How does a small helical protein grip a surface made largely of loops? Our target, a Nudix hydrolase domain-containing protein from Micrococcales, presents proline and aromatic rings among charged side chains and exposed backbone. A binder has to cover the greasy parts while leaving the polar groups with partners. Every structure and outcome here is a prediction from modeled complexes, with nothing measured.

Here is the target: MTASEQIVRTVADAPWLPPGGRAAVVRAEGVSCPEPASLVRLLVERDDAVFCVPRDGTGKRDLPTTRVEPGESGWAAARRVAGDVLGAPGDLTVVGYVRNTVRSGSGYPWPTPHAHFVVFRTGAVDVRVPGAWVPRAAPGDLVERHWWPLVG

And here is our starting minibinder, 69 residues long: DLYAEILETIAHMMKNFPGAPGELQAMDRRVRREMAALGDPGERQRYLERFNAELYARHSQLAYRYGDD

Predicted starting complex, target first:
């Protein structure tokens, strides 16, 4: 029942952030959704596999994900993506997050100095959208994802 | 200096999104061409602000498509 957080990776000059932005990948247990939350990912797992969906025309695989909308909490966004993927949100818990750190800059659309991409786990497994179950033992290029240490 | 920040951001994007080099090179050429043509400080600033908004929108799209955020 004890809350814990551990930084398991850092990324200097992260590609998805403005120049000089940095990220910390934080494994967590027993924690509330960190604030502010700007994006959520949903971990749907079955045995030794995780459910992934393709992104755009590149075919790059990702966990189901959505941006947190204005006025929406990270929990609400997680419930929304879970509803899309599973038909019902189920019980959700935080398993970790990426904390992005950006100096204030003109035109940057997300909160500064910190914003969070949060990974939620669900116990439900009955997906209703197209995708693939990727074995943890054979993750392929998923090991390159910055969030992989949180789920792999 | 917003102009310098824009050029740095384009360079950052070119380094990190190798799947979009032609598009980013075109954006770099466009901002340089337009700034070379604009003399009035107010017009230059307003142009840069519009360009920067476009650049961040594109950065977000590229990060979603090619990134691991």
């Amino acid at each position: 029942m004890t809350a814990s957080e551990q930084i398991v990776r850092t990324v200097a000059d992260a590609p998805w952030l403005p120049p000089g932005g940095r990220a910390a990948v934080v494994r967590a247990e027993g924690v509330s959704c960190p604030e502010p939350a700007s994006l959520v990912r949903l971990l749907v797992e079955r045995d030794d596999a995780v459910f992934c969906v393709p992104r755009d025309g590149t075919g790059k695989r990702d966990l189901p994900t959505t941006r947190v909308e204005p006025g929406e909490s990270g929990w609400a966004a997680a419930r929304r993506v879970a509803g899309d993927v599973l038909g019902a949100p189920g019980d959700l818990t935080v398993v970790g997050y990426v904390r992005n750190t950006v100096r204030s800059g003109s035109g940057y659309p997300w909160p500064t100095p910190h914003a969070h991409f949060v990974v939620f786990r669900t116990g439900a497994v009955d997906v209703r959208v197209p995708g693939a179950w990727v074995p943890r033992a054979a993750p392929g290029d998923l090991v390159e994802r910055h969030w992989w240490p949180l789920v792999g | 200096d917003l102009y310098a920040e824009i050029l740095e951001t384009i360079a950052h994007m070119m380094k990190n999104f190798p799947g979009a080099p032609g598009e980013l090179q075109a954006m770099d050429r466009r901002v340089r061409r337009e700034m070379a043509a604009l003399g009035d400080p107010g017009e230059r600033q307003r142009y840069l602000e519009r360009f920067n908004a476009e650049l961040y929108a594109r950065h977000s799209q590229l990060a979603y498509r090619y990134g691991d955020d």

The binder's first helix lies against the target loop from Asp13 to Pro19. Its third helix touches both that loop and the one around Tyr108, and its tail reaches the target's Trp16 and Phe117.

We begin with D69I, which greatly increases the binder's predicted affinity. This tail residue still rests on the target's Trp16 and Phe117, and its backbone now hydrogen-bonds to Arg55 as well as Arg41. A hydrocarbon probably suits those rings better than a carboxylate does. We carry this variant forward as the running best.

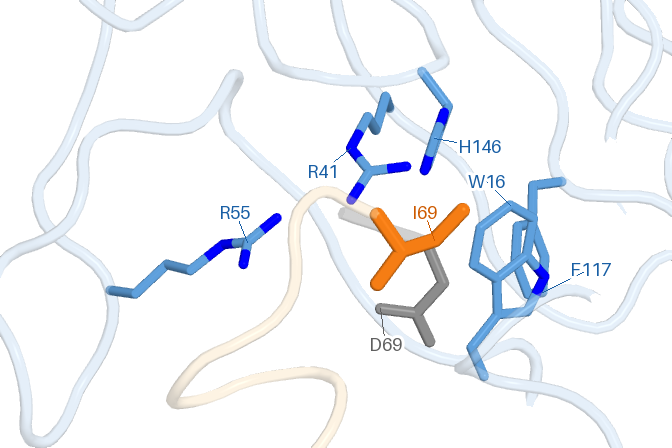
D69I, with the old side chain gray, the new one orange, and target Trp16, Arg41, Arg55 and Phe117 blue. Throughout, dashed lines are the polar contacts of just the one model drawn; only those that persist from model to model count as bonds in the text.

Applied to this binder, F17L is predicted to be highly detrimental. In the loop after the first helix, phenylalanine leans on the target's Pro15, whereas leucine finds no lasting contact. The salt bridge from binder Lys15 to target Asp13 goes too.

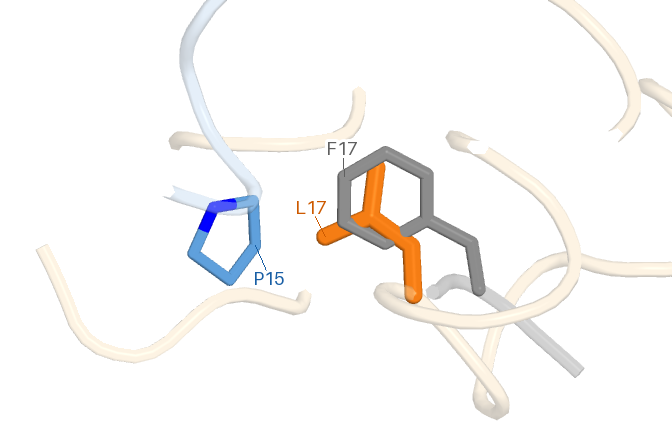
F17L beside target Pro15.

The H12V/F17V/Y64I mutant should, by prediction, bind far less avidly than the running best. Binder His12 had hydrogen-bonded to the target backbone at Ala14 and Leu17, while the two aromatic residues touched target Pro15 and Arg55. The complex can no longer be modeled reliably, and we cannot blame any one mutation.

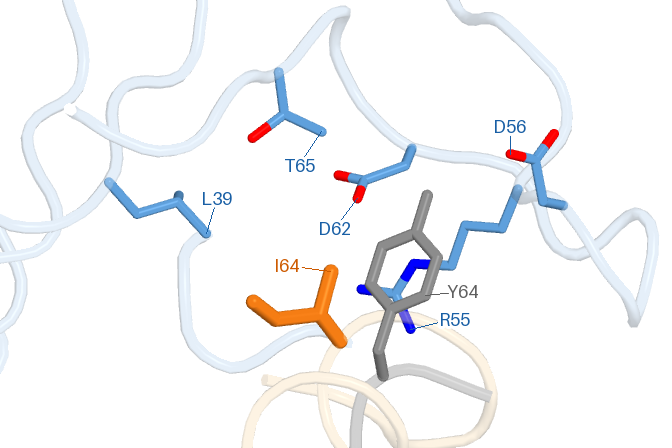
Y64I near target Leu39, Arg55 and Asp56.

In the third helix, Y56M sharply decreases predicted affinity. Tyrosine spans the target's Pro18, Gly107, Tyr108 and Pro109; with methionine, the binder's placement is uncertain. Perhaps this version of the binder relies on a broad ring to bridge the two loops.

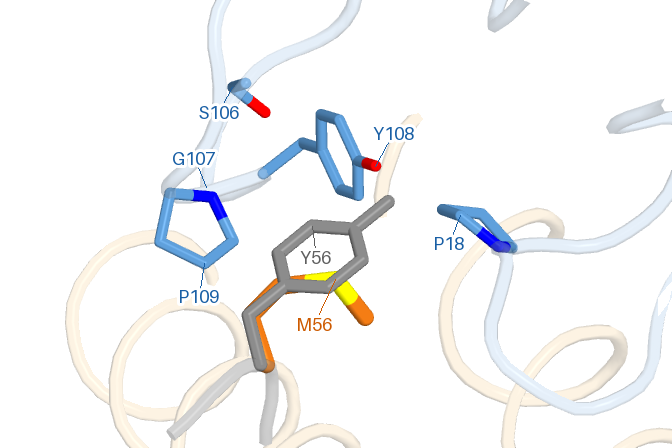
Y56M among target Pro18, Gly107, Tyr108 and Pro109.

At the same position, Y56W is predicted to be detrimental. Tryptophan keeps tyrosine's partners, but hydrogen bonds from binder His12 to target Ala14 and from binder Tyr66 to target Lys60 disappear. The larger ring may nudge the rest of the interface out of place.

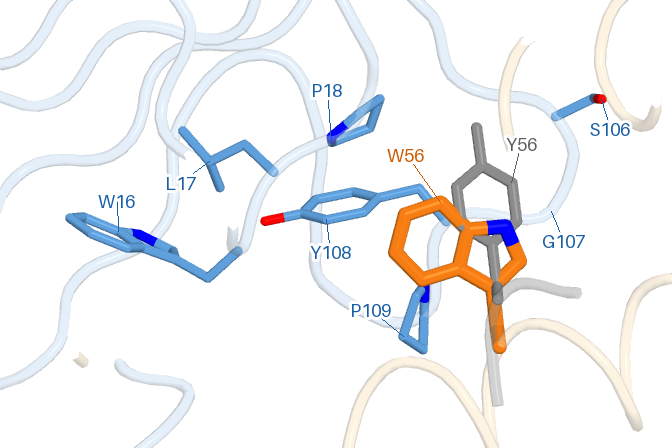
Y56W with target Pro18, Gly107, Tyr108 and Pro109.

The H12M/N52T/H59Y mutant is expected to bind much less avidly than the running best, and has no dependable bound arrangement. All three original side chains hydrogen-bond to target backbone: His12 to Ala14 and Leu17, Asn52 to Gly107, and His59 to Pro15. Replacing them together plausibly removes what positions the helices.

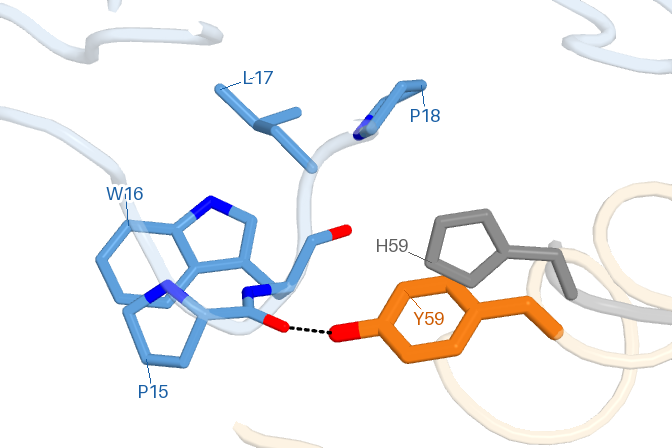
H59Y against target Pro15, Trp16, Leu17 and Pro18.

The H12V/S60D/G67Q change decreases computed affinity. Valine still touches target Pro19 but cannot make histidine's hydrogen bonds. Binder Asp60 gains a salt bridge to target Arg67 and a hydrogen bond to target Trp110, while binder Gln67 trades backbone hydrogen bonds for contact with the target's Pro15 and Trp16. The gains apparently fail to cover the losses.

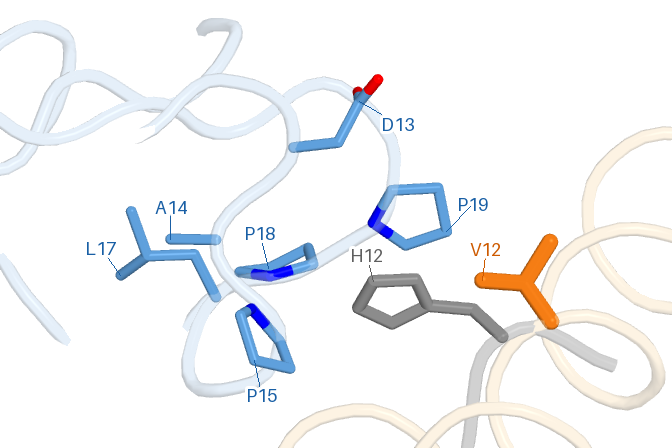
H12V near target Ala14, Leu17 and Pro19.

Back in the binder's loop, F17M is predicted to be very harmful to binding, leaving no trustworthy model of the complex. Methionine, like leucine, is hydrophobic, so the target's Pro15 seems to prefer a flat aromatic face in particular.

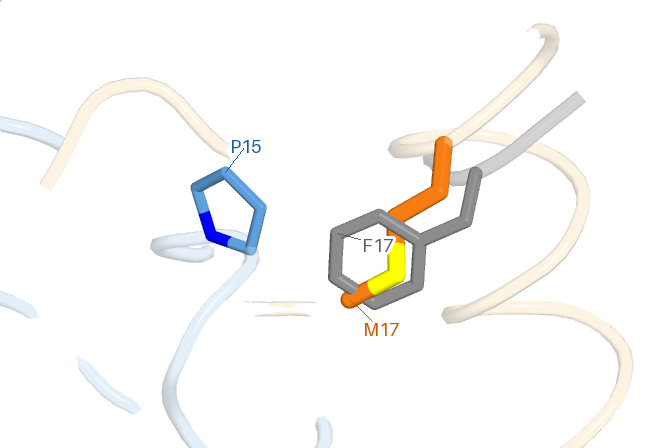
F17M beside target Pro15.

The H59M mutant is expected to bind less avidly than the running best. In the third helix, methionine keeps contact with target Leu17, but gives up Trp16 and the hydrogen bond to the Pro15 backbone. That likely leaves a target carbonyl without its partner.

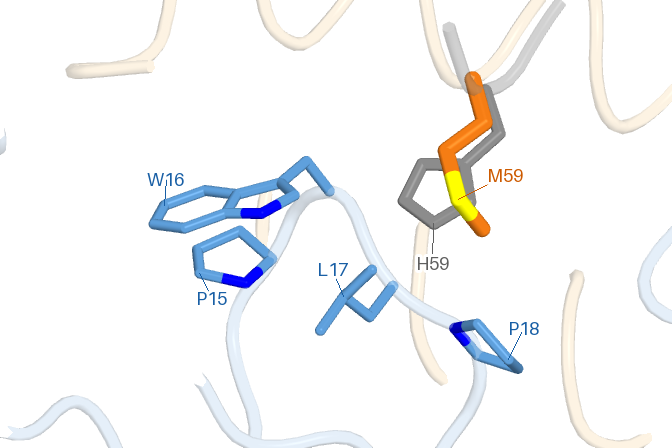
H59M with target Pro15, Trp16 and Leu17.

The H59W change greatly decreases predicted affinity. Tryptophan retains histidine's contacts and adds target Pro18, so its own contacts don't explain the result. Bulk may disturb the first helix, where His12 loses its bond to target Ala14 and Lys15 its bridge to target Asp13.

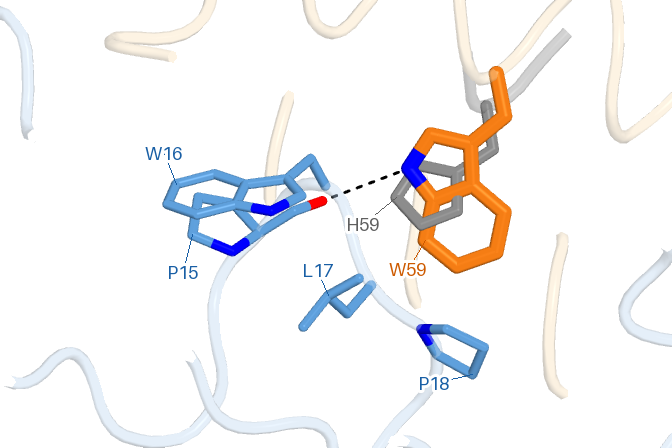
H59W with target Pro15, Trp16, Leu17 and Pro18.

Applied together, E5D/E8D/A63L is predicted to be strongly detrimental. Two acids in the first helix shorten, including the one touching target Pro19, and the alanine against target Trp16 grows. Crowding is possible, but without a reliable complex the cause stays open.

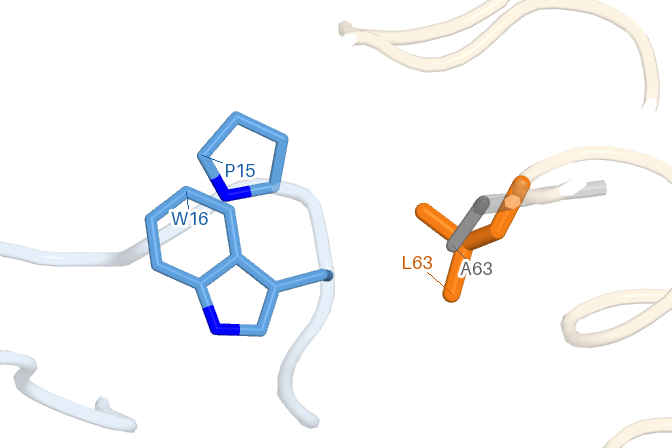
A63L next to target Pro15 and Trp16.

The E8R/N16H/S60M mutant should, by prediction, bind far more avidly than the running best. Binder His16 keeps contact with target Pro15 and adds a hydrogen bond to Asp13. At binder position 60, serine hardly reached the target, whereas methionine meets its Trp16 and Arg67. Binder Arg8 leaves target Pro19 and sits near Arg103, a like charge, so it may be a passenger. All three mutations go forward.

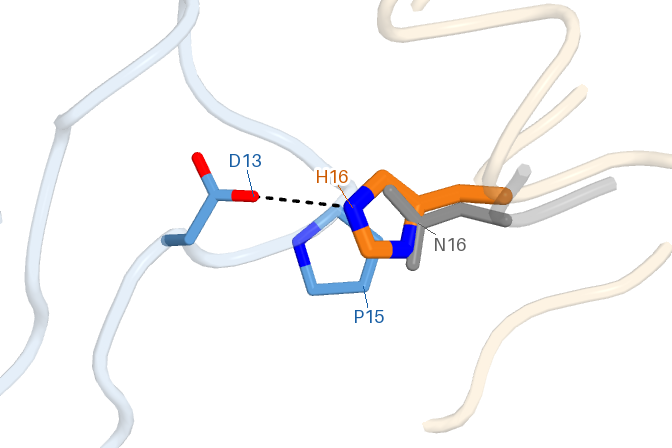
N16H beside target Asp13 and Pro15.

Within this new running best, F17I/N52E/Y64N markedly decreases predicted affinity. Isoleucine only grazes target Pro15, glutamate loses asparagine's hydrogen bond to the target's Gly107 backbone, and binder Asn64 keeps its backbone bond to target Arg55 without tyrosine's packing. Any of these losses could contribute.

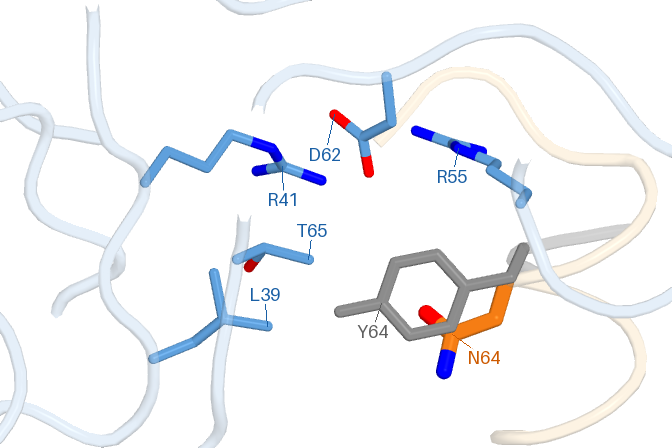
Y64N near target Leu39, Arg41 and Arg55.

Applied to the current binder, Y56M is predicted to be detrimental. Here tyrosine lies against the target's Tyr108 and Pro109 and hydrogen-bonds to Trp110. Methionine keeps only Pro109, presumably for want of a ring and a hydroxyl.

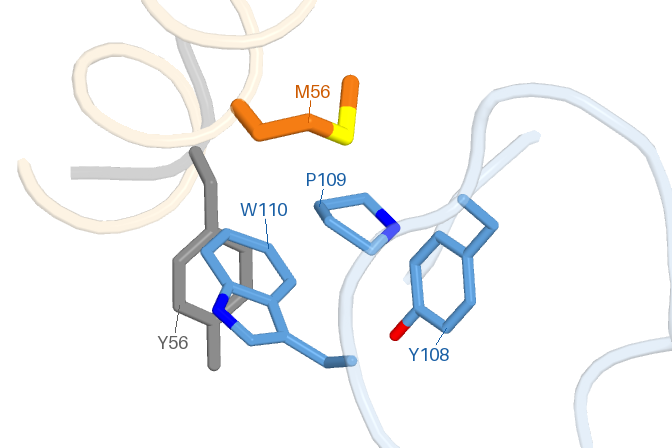
Y56M with target Tyr108, Pro109 and Trp110.

The F17Y/Y56M/Y66A mutant is expected to bind more avidly than the running best, and takes its place. Binder Tyr17 keeps a ring on target Pro15 and adds a hydrogen bond to its backbone. Binder Met56 settles on target Gly107, and Ala66 loses the backbone bond to target Lys60. Since Y56M alone is unfavorable, its companions seem to compensate; Tyr17 is an appealing explanation, but no variant isolates it.

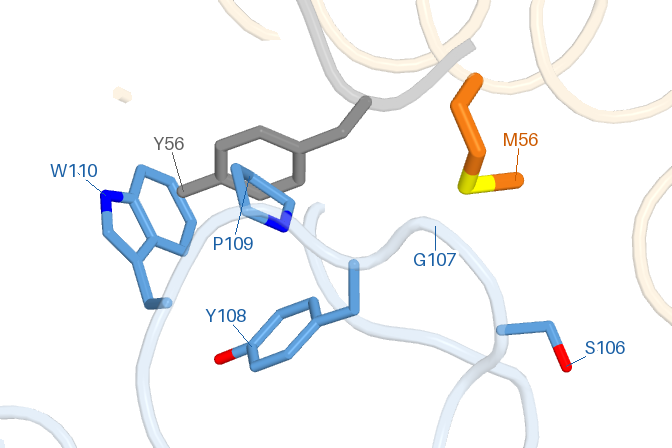
Y56M along the target loop from Ser106 to Trp110.

From there, K15R/G67E/D68L greatly decreases computed affinity. Binder Arg15 preserves the salt bridge to target Asp13, Glu67 adds one to target Arg145, and Leu68 touches target Pro15 and Trp16. The cost may lie elsewhere: binder His16 loses a hydrogen bond to target Asp13, and binder Tyr17 no longer rests on Pro15.

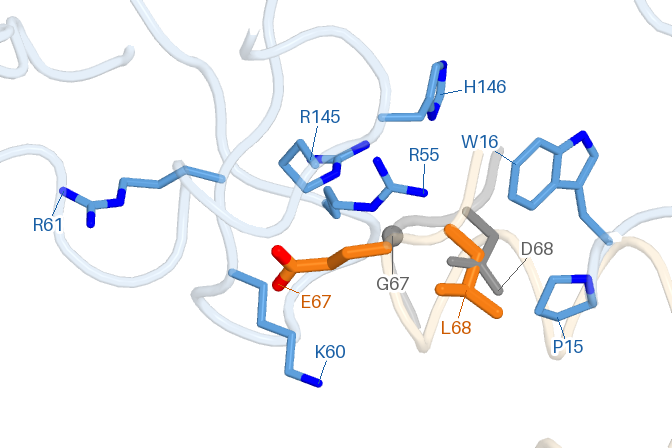
G67E/D68L among target Pro15, Trp16, Lys60, Arg145 and His146.

In the tail, D68Y is predicted to be roughly neutral. Like aspartate, tyrosine touches target Trp16 and has a backbone hydrogen bond with His146. It also reaches target Pro15, but binder His12 and Ile69 lose hydrogen bonds, perhaps cancelling the gain. We keep aspartate.

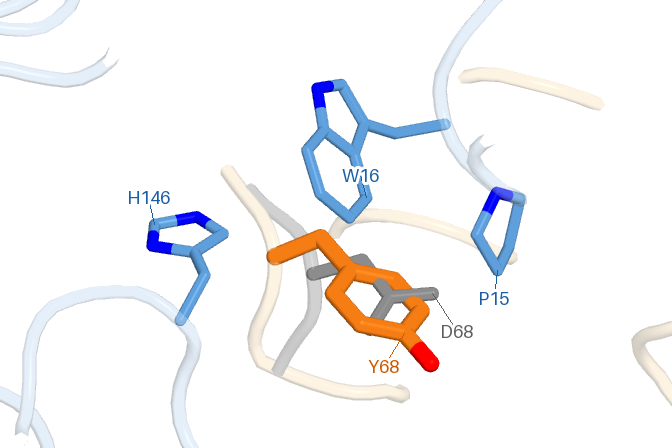
D68Y with target Pro15, Trp16 and His146.

The Y64R mutant is expected to bind about as well as the running best. This third-helix position stops packing against target Arg55 but keeps its backbone hydrogen bond there, suggesting that the ring is dispensable in this setting. Tyrosine stays.

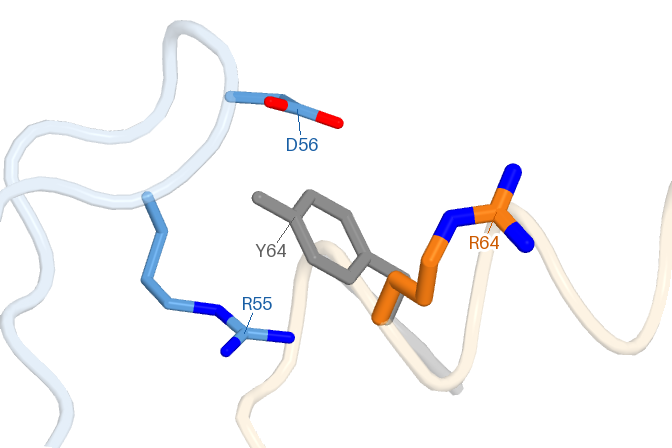
Y64R beside target Arg55 and Asp56.

The best design overall therefore carries E8R/N16H/F17Y/Y56M/S60M/Y66A/D69I. Its interface is modeled with confidence, and it is predicted to bind far better than the start.

Its sequence is: DLYAEILRTIAHMMKHYPGAPGELQAMDRRVRREMAALGDPGERQRYLERFNAELMARHMQLAYRAGDI

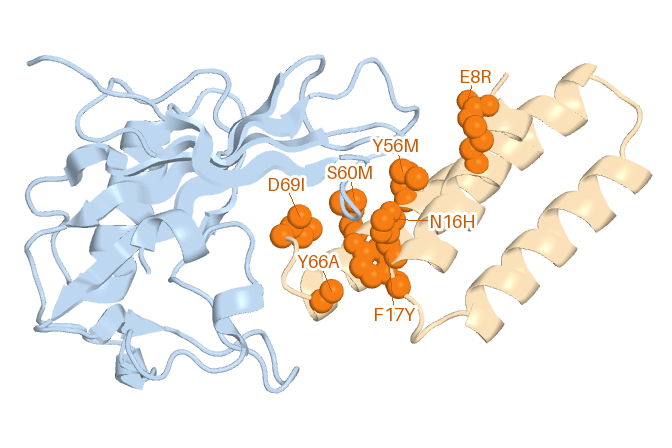
The final complex, with the target pale blue, the binder pale orange, and side chains that differ from the start as orange spheres.

So what does this target want? Along its loop from Asp13 to Pro19, the predictions favor rings that combine packing with hydrogen bonding: histidines at binder positions 12, 16 and 59, and tyrosine at 17. They favor hydrophobic isoleucine at 69, against the target's Trp16, Trp110 and Phe117, and methionine at 60, against its Pro109 and Trp110. Single mutations support Ile69, His59 and an aromatic ring at 17; the other choices rest on combined changes.

The predictions argue against aliphatic side chains at binder position 17 and against methionine or tryptophan at 59. At 56, tyrosine wins every direct comparison, even though the best design carries methionine. Positions 64 and 68 allow some latitude. Above all, the favored designs preserve the hydrogen bonds around the target's Pro15, and extra contacts gained at their expense bring no predicted benefit.